# Refining a minibinder against a (2Fe-2S) ferredoxin domain-containing protein

The target is a (2Fe-2S) ferredoxin domain-containing protein from the Terrabacteria group.

Target sequence: MKSLAELKKIREEAANKINLRTAKDGYRVVVGMATCGITAGARPVLAAFVDQVAAKHLDNVTVTQVGCLGECALEPVVEVFDANGNRTTYAEVHVEDVEHIIEQHIIGGKVITEKTLEAIKAAK

Starting binder: DYEEIFELLVLLQMFAVTTPELSNEVKDEIWELFRMVADPYKIDKRAVLNLISRIIRKVDRENISDDDRRIIKALLEIIGEKIRELN

Co-folded model of the target and the binder:
Amino acid sequence: MKSLAELKKIREEAANKINLRTAKDGYRVVVGMATCGITAGARPVLAAFVDQVAAKHLDNVTVTQVGCLGECALEPVVEVFDANGNRTTYAEVHVEDVEHIIEQHIIGGKVITEKTLEAIKAAK
Amino acid sequence: DYEEIFELLVLLQMFAVTTPELSNEVKDEIWELFRMVADPYKIDKRAVLNLISRIIRKVDRENISDDDRRIIKALLEIIGEKIRELN
């Protein structure tokens, strides 16, 4: 059984290589996985992103999870970073939205403005 | 616990997708592994452990760097150990 230190080192090495390989043209998808996000359905959303990236062979897209993204009332929250570091934050993301985000935003370059955090806050 | 297993599966899947010299056969089996474990209530431990063993043997024959081979095998071994420990 590997120690906790060995596990941490392997995680860091893998993450670093992924980041280096996708740094030039890569999109990053970050899913908030705090307790409130998990309760609101963040795990199925993250799994759907991973599944679509694998199925479509999107080798310039990484999917990661983080703890709280600061908007627990609007979970699941998903951040999409383009290769230039421009951040788009989506809120109340459902599994049904994942394919749309990938095809329109990540592949097609067009943000889904009605699902952004700002649009959802304005509509409430 | 399951959340740690899921986190490691995501990392392994993303590592495999971004490793250009890894064969599609092995990438597809890693994707199968992800799908077999994605539902914590429907995990077939023996089938998962058998798949992990098969992937490790194929990774030994892949034309990838020693560093990439080491990382993939380590992640698979850790996931397997944690799967055995699930209640």
């Amino acid at each position: 059984m590997k120690s906790l230190a060995e596990l941490k080192k392997i995680r860091e090495e893998a993450a670093n290589k992924i980041n280096l390989r996708t740094a030039k043209d890569g999109y990053r998808v970050v899913v908030g996985m705090a307790t409130c996000g998990i309760t609101a359905g963040a795990r199925p959303v993250l799994a759907a992103f991973v599944d679509q990236v694998a199925a479509k062979h999107l080798d310039n897209v990484t999917v990661t999870q983080v703890g709280c993204l600061g908007e627990c009332a609007l979970e699941p929250v998903v951040e999409v970073f383009d290769a230039n570091g421009n951040r788009t934050t989506y809120a109340e993301v459902h599994v049904e939205d994942v394919e749309h985000i990938i095809e329109q935003h990540i592949i097609g370059g067009k943000v889904i403005t009605e699902k952004t955090l700002e649009a959802i806050k304005a509509a409430k | 616990d399951y959340e740690e297993i899921f986190e490691l599966l995501v990392l392994l899947q993303m590592f495999a997708v971004t490793t250009p010299e890894l064969s599609n056969e092995v990438k597809d089996e890693i994707w199968e592994l992800f799908r077999m474990v994605a539902d914590p209530y429907k995990i077939d431990k023996r089938a998962v452990l058998n798949l992990i063993s098969r992937i490790i043997r194929k990774v030994d024959r892949e034309n990838i760097s020693d560093d990439d081979r080491r990382i993939i095998k380590a992640l698979l071994e850790i996931i397997g150990e944690k799967i055995r420990e699930l209640n």

All structures and binding outcomes here are computed predictions, not measurements.

## Trial 1

Modeling suggests that changing binder glutamate 7 to leucine, threonine 18 to isoleucine and isoleucine 78 to valine lowers affinity. In the first helix, Leu7 cannot keep glutamate's salt bridge to target Arg11. Ile18 packs against target Ile18 and Arg21, but binder Thr19 loses its hydrogen bond to that arginine. Val78 keeps its predecessor's contacts. The lost polar interactions may be responsible, and the starting design remains the incumbent.

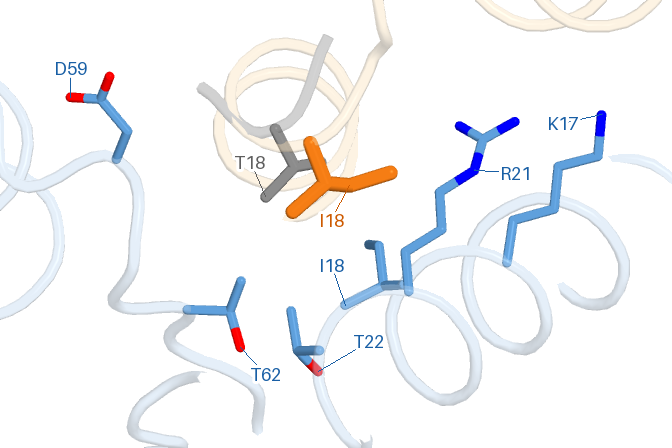
Threonine 18 to isoleucine near target Ile18 and Arg21, with the old side chain gray, the new one orange and target residues blue. Each close-up shows one of several predicted models, with close polar atoms joined by dashes; some don't hold up in repeat predictions, and the text doesn't count them.

## Trial 2

After mutating threonine 18 to valine and glutamate 81 to aspartate, the binder is predicted to roughly match the incumbent's affinity. Val18 adds packing and a backbone hydrogen bond to target Arg21, while the shorter Asp81 only grazes target Met1. These changes may be minor or may cancel, and neither is kept.

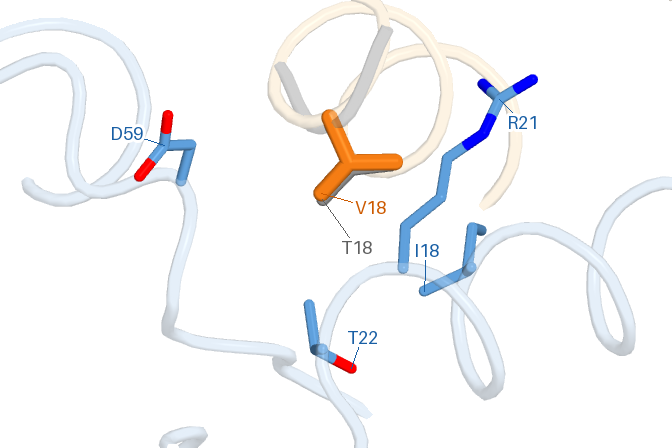
Threonine 18 to valine beside target Ile18 and Arg21.

## Trial 3

Changing alanine 74 to isoleucine and lysine 82 to leucine is expected to leave the binder about as able to bind. In the fourth helix, Ile74 reaches target Lys2 as well as Ile10, while position 82 hardly engages the target either way. The extra bulk seems tolerated, but the incumbent stays.

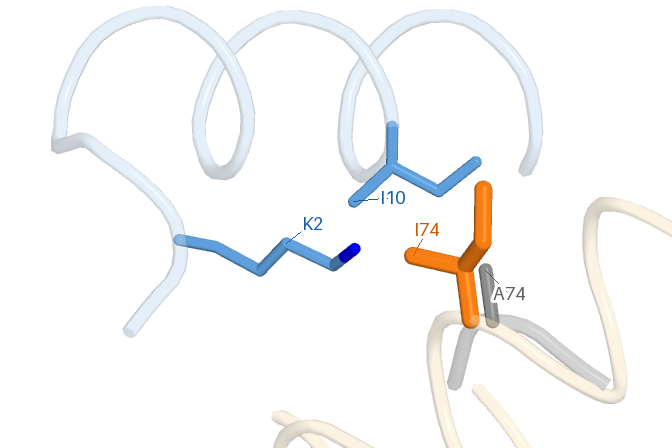
Alanine 74 to isoleucine with target Lys2 and Ile10.

## Trial 4

With phenylalanine 34 changed to leucine and alanine 74 to isoleucine, modeling indicates a large loss of affinity. The second helix's Phe34 covers target Ala47 and Val50, whereas leucine reaches only Val50, and nearby packing by binder Phe6 and Val10 weakens. Since Ile74 was tolerated in trial 3, the missing ring is the likelier cause. Both mutations are dropped.

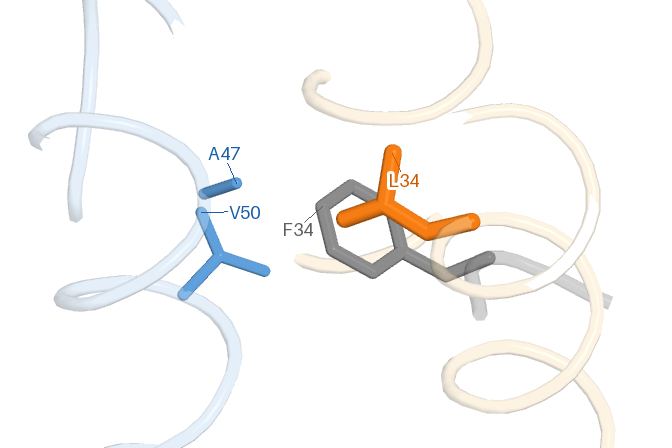
Phenylalanine 34 to leucine with target Ala47 and Val50.

## Trial 5

After changing tyrosine 2 to isoleucine, glutamate 7 to aspartate and leucine 11 to alanine, the binder shows lower predicted affinity than the incumbent. Ile2 scarcely reaches target Arg43. Asp7 hydrogen-bonds to target Gln65 but loses the Arg11 salt bridge, and Ala11 gives up packing on target Arg11 and Ala14. Any of these smaller side chains could contribute, and none is kept.

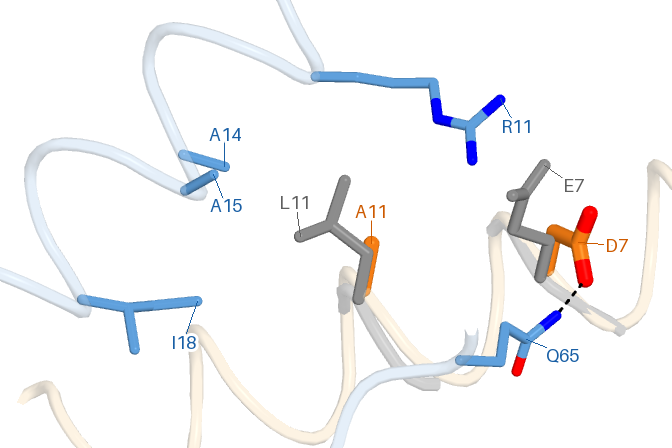
Glutamate 7 to aspartate and leucine 11 to alanine near target Arg11, Ala14 and Gln65.

## Trial 6

Mutating tryptophan 31 to arginine and glycine 80 to alanine is expected to make the binder better able to bind. Tryptophan offered target Asp51 a neutral hydrogen bond. Arginine forms a salt bridge and bonds to its backbone, while still lying against target Ala54 and Ala55. Binder Arg35 also pairs with Asp51. Charge complementarity probably helps, although Ala80, away from the target, could stabilize its own helix. This design becomes the incumbent.

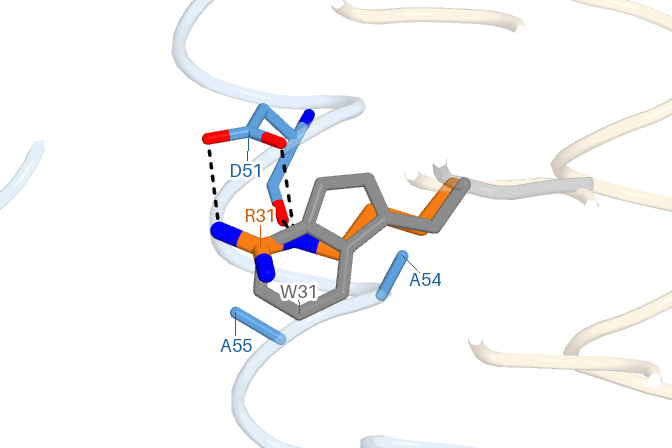
Tryptophan 31 to arginine with target Asp51, Ala54 and Ala55.

## Trial 7

Modeling suggests that changing tyrosine 2 to isoleucine, glutamine 13 to phenylalanine and threonine 18 to tryptophan sharply reduces affinity. Ile2 again falls away from target Arg43. Phe13 keeps glutamine's partners, and Trp18 spreads over target Arg21, Thr22, Asp59 and Asn60, yet binder Phe6, Val10 and Val17 each lose some packing. The big rings may disturb how the first helix sits. The incumbent stands.

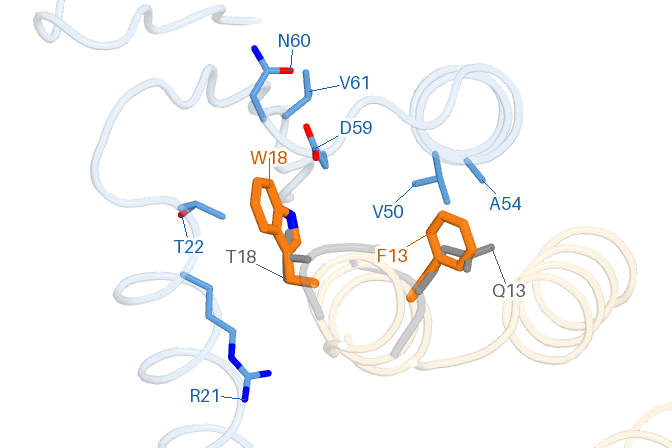
Threonine 18 to tryptophan and glutamine 13 to phenylalanine near target Arg21, Val50, Ala54 and Asp59.

## Trial 8

After mutating asparagine 24 to threonine and arginine 31 to tyrosine, the binder is predicted to fall far below the incumbent in affinity. Thr24 loses touch with target His57. Tyr31 hydrogen-bonds to target Asp51 but cannot form a salt bridge. Together with trial 6, this suggests that positive charge matters here, though Thr24 may share the cost. Both are discarded.

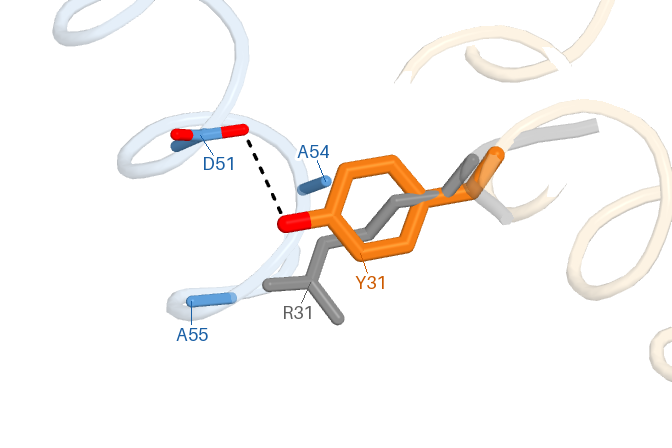
Arginine 31 to tyrosine with target Asp51, Ala54 and Ala55.

## Trial 9

Changing valine 17 to isoleucine, glutamate 81 to aspartate and lysine 82 to arginine should leave modeled binding about level. Ile17 adds target Val53 to its contacts with Ala54 and Asp59, while Asp81 and Arg82 only skim the target. A slightly larger hydrophobic residue apparently fits at 17, but the incumbent is unchanged.

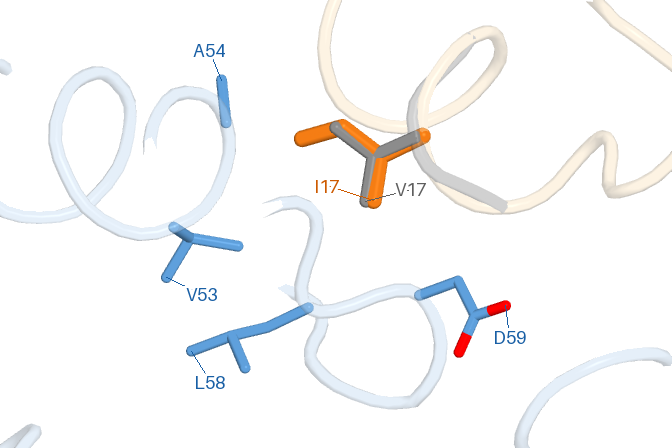
Valine 17 to isoleucine with target Val53, Ala54 and Asp59.

## Trial 10

With glutamate 3 changed to leucine, leucine 11 to asparagine and arginine 35 to glycine, modeling points to weaker binding. Leu3 and Gly35 remove salt bridges to target Arg43 and Asp51, respectively. Polar Asn11, like alanine earlier, fails to reproduce leucine's packing on target Arg11 and Ala14. The effects cannot be separated, and the set is dropped.

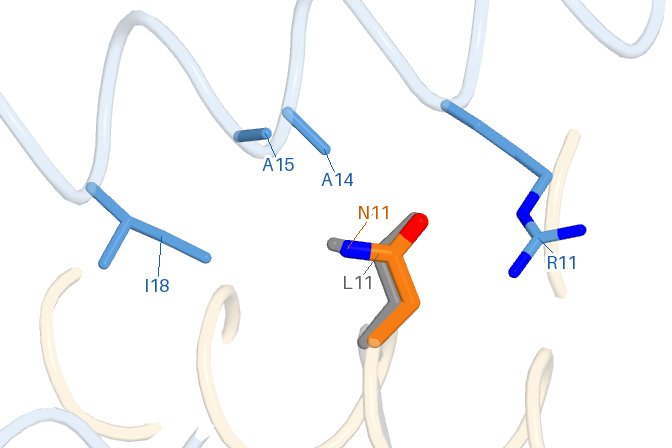
Leucine 11 to asparagine near target Arg11, Ala14 and Ile18.

## Trial 11

After changing glutamate 3 to lysine and glutamate 85 to lysine, the binder holds about the incumbent's predicted affinity. Lys3 forfeits the salt bridge to target Arg43, and position 85 had little contact to lose. That bridge therefore seems dispensable, which shifts suspicion in trial 10 toward binder positions 11 and 35. Neither lysine is kept.

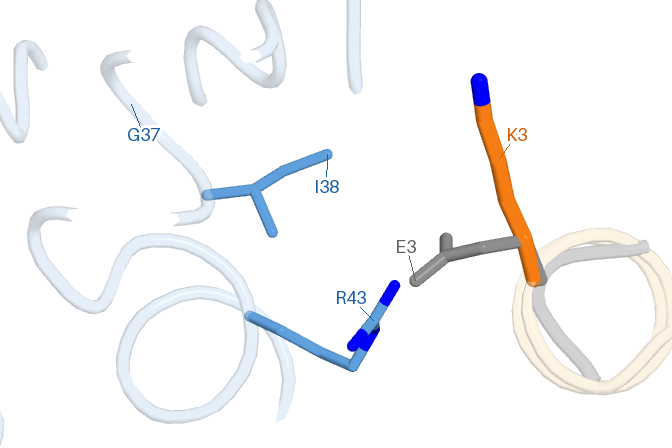
Glutamate 3 to lysine near target Arg43.

## Trial 12

Mutating glutamate 3 to aspartate, isoleucine 71 to leucine and glutamate 81 to alanine is expected to leave binding much as it is. Asp3 preserves the bridge to target Arg43, and Ala81 largely lets go of target Met1. Leu71 trades target Ala14 for Ile10 while staying against Glu13 and Lys17, so either hydrophobic shape seems to serve. The incumbent remains.

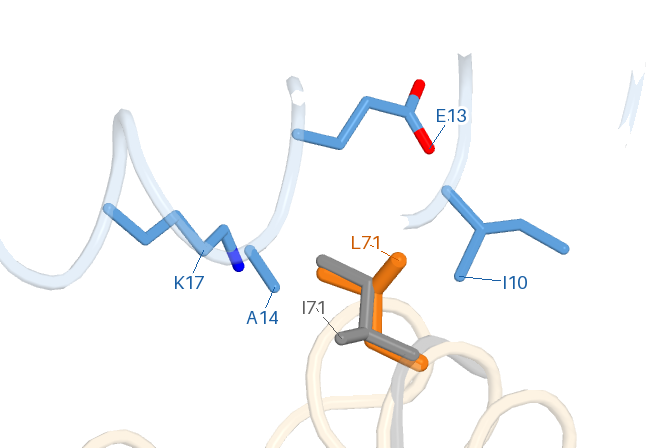
Isoleucine 71 to leucine with target Ile10, Glu13, Ala14 and Lys17.

## Trial 13

Modeling suggests that the binder retains its affinity upon changing phenylalanine 15 to tyrosine and asparagine 24 to arginine. Tyr15 covers target Ala14, Lys17 and Ile18 just as phenylalanine does. Arg24 adds a hydrogen bond to target His57 without evident benefit, and neither mutation is adopted.

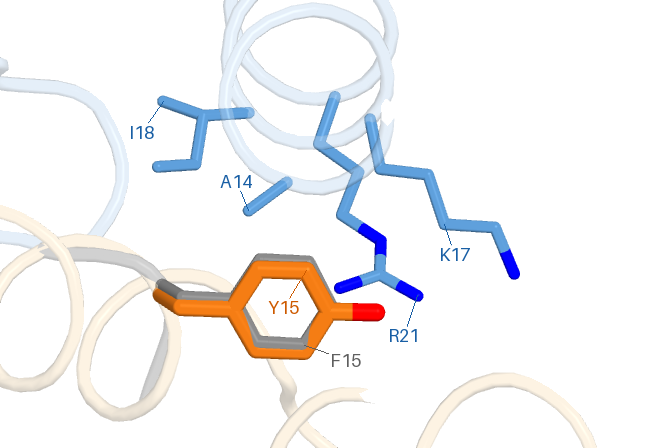
Phenylalanine 15 to tyrosine with target Ala14, Lys17 and Ile18.

## Trial 14

After mutating glutamate 3 to alanine, serine 65 to aspartate and alanine 74 to valine, predicted affinity is on a par with the incumbent's. The bridge to target Arg43 again seems expendable, and Val74 still rests on target Ile10. Asp65 pairs with target Lys17 as binder Asp67 releases it, exchanging one salt bridge for another. Nothing is carried forward.

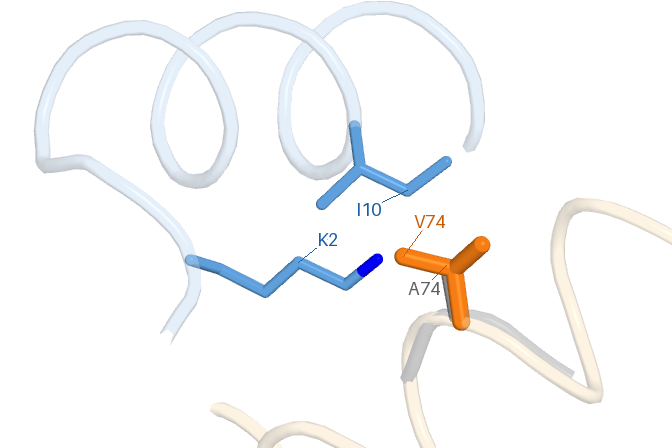
Alanine 74 to valine with target Lys2 and Ile10.

## Trial 15

Changing valine 17 to glutamate and isoleucine 71 to glutamate is expected to leave the binder less able to bind. Glu17 loses packing against target Asp59, Glu71 sits close to the like-charged target Glu13, and binder Asp67 loses its bridge to target Lys17. Hydrophobic replacements were tolerated at both positions, so negative charge near target acids is a plausible cause. The incumbent holds.

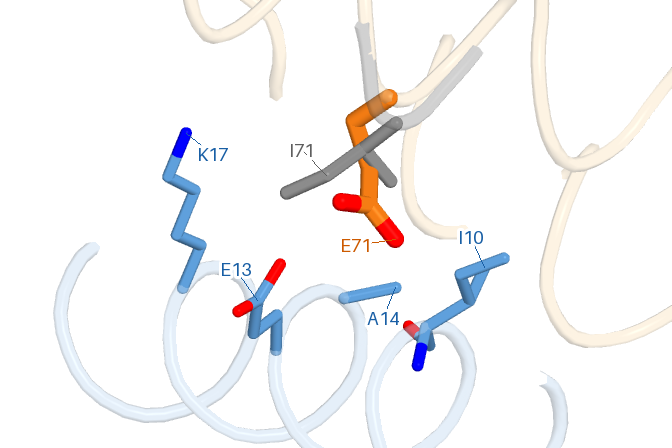
Isoleucine 71 to glutamate near target Glu13, Ala14 and Lys17.

## Trial 16

With leucine 8 changed to glycine, phenylalanine 15 to leucine and arginine 70 to tyrosine, modeling indicates a drop in affinity. Gly8 gives up packing on target Arg11 and may loosen the helix. Leu15 no longer covers target Ala14, and Tyr70 loses the salt bridge to target Glu13. Each could contribute, and all are set aside.

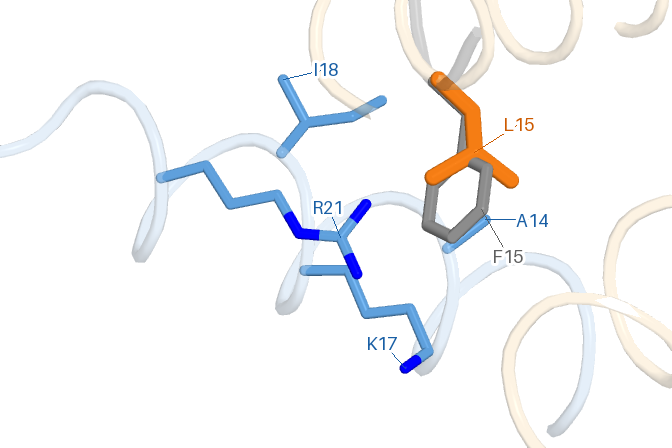
Phenylalanine 15 to leucine with target Ala14, Lys17 and Ile18.

## Trial 17

After changing glutamine 13 to leucine, threonine 18 to serine and asparagine 24 to tyrosine, the binder gains predicted affinity over the incumbent. Leu13 presents a nonpolar side chain to target Val50 and Ala54, plausibly a better match than glutamine and less bulky than phenylalanine. Ser18 and binder Phe15 now pack against target Arg21, while Tyr24 keeps contact with target His57. No mutation can be credited alone, and all three are kept.

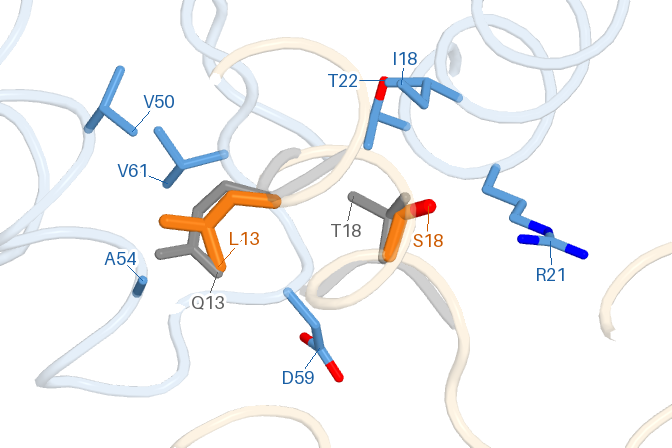
Threonine 18 to serine and glutamine 13 to leucine near target Arg21, Val50 and Ala54.

## The final design

The best design combines Arg31 and Ala80 from trial 6 with Leu13, Ser18 and Tyr24 from trial 17. Its interface is modeled with confidence, and its predicted binding is far better than the starting design's.

Final binder: DYEEIFELLVLLLMFAVSTPELSYEVKDEIRELFRMVADPYKIDKRAVLNLISRIIRKVDRENISDDDRRIIKALLEIIAEKIRELN

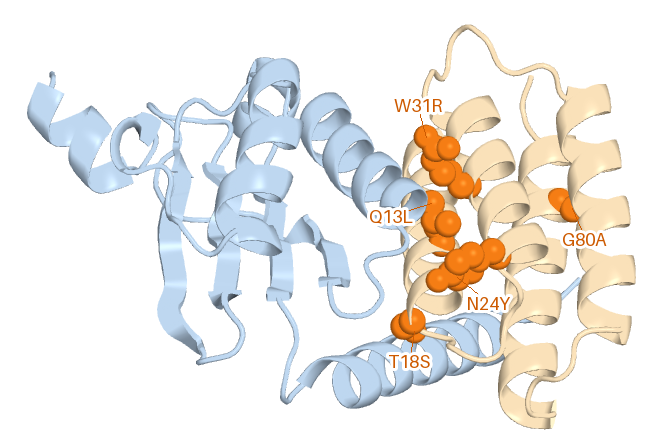
The final complex, with the target pale blue, the binder pale orange and the mutated side chains as orange spheres.

## What the predictions favor

The predictions favor nonpolar cover over two target helices. Binder Phe6, Val10, Leu13, Met14, Val17 and Phe34 cover the surface around target Ala47, Val50 and Ala54. Binder Leu11, Phe15 and an isoleucine or leucine at 71 cover the stretch around target Ala14. Binder positions 15 and 34 appear to prefer aromatic rings.

Around this packing, the favored binder offers arginines at 31 and 35 to target Asp51 and glutamate at 7 to target Arg11. It also retains Arg70 opposite target Glu13, Asp67 and Asp68 near target Lys17, and tyrosines at 2 and 24 against target Arg43 and His57. Binder positions 3, 74, 81 and 82 appear forgiving.

The changes to avoid, though all were tried in combination, are shrinking binder residues 2, 7, 11 or 34, removing the positive charges facing target Asp51, placing acids at 17 or 71, and adding bulky rings at 13 or 18.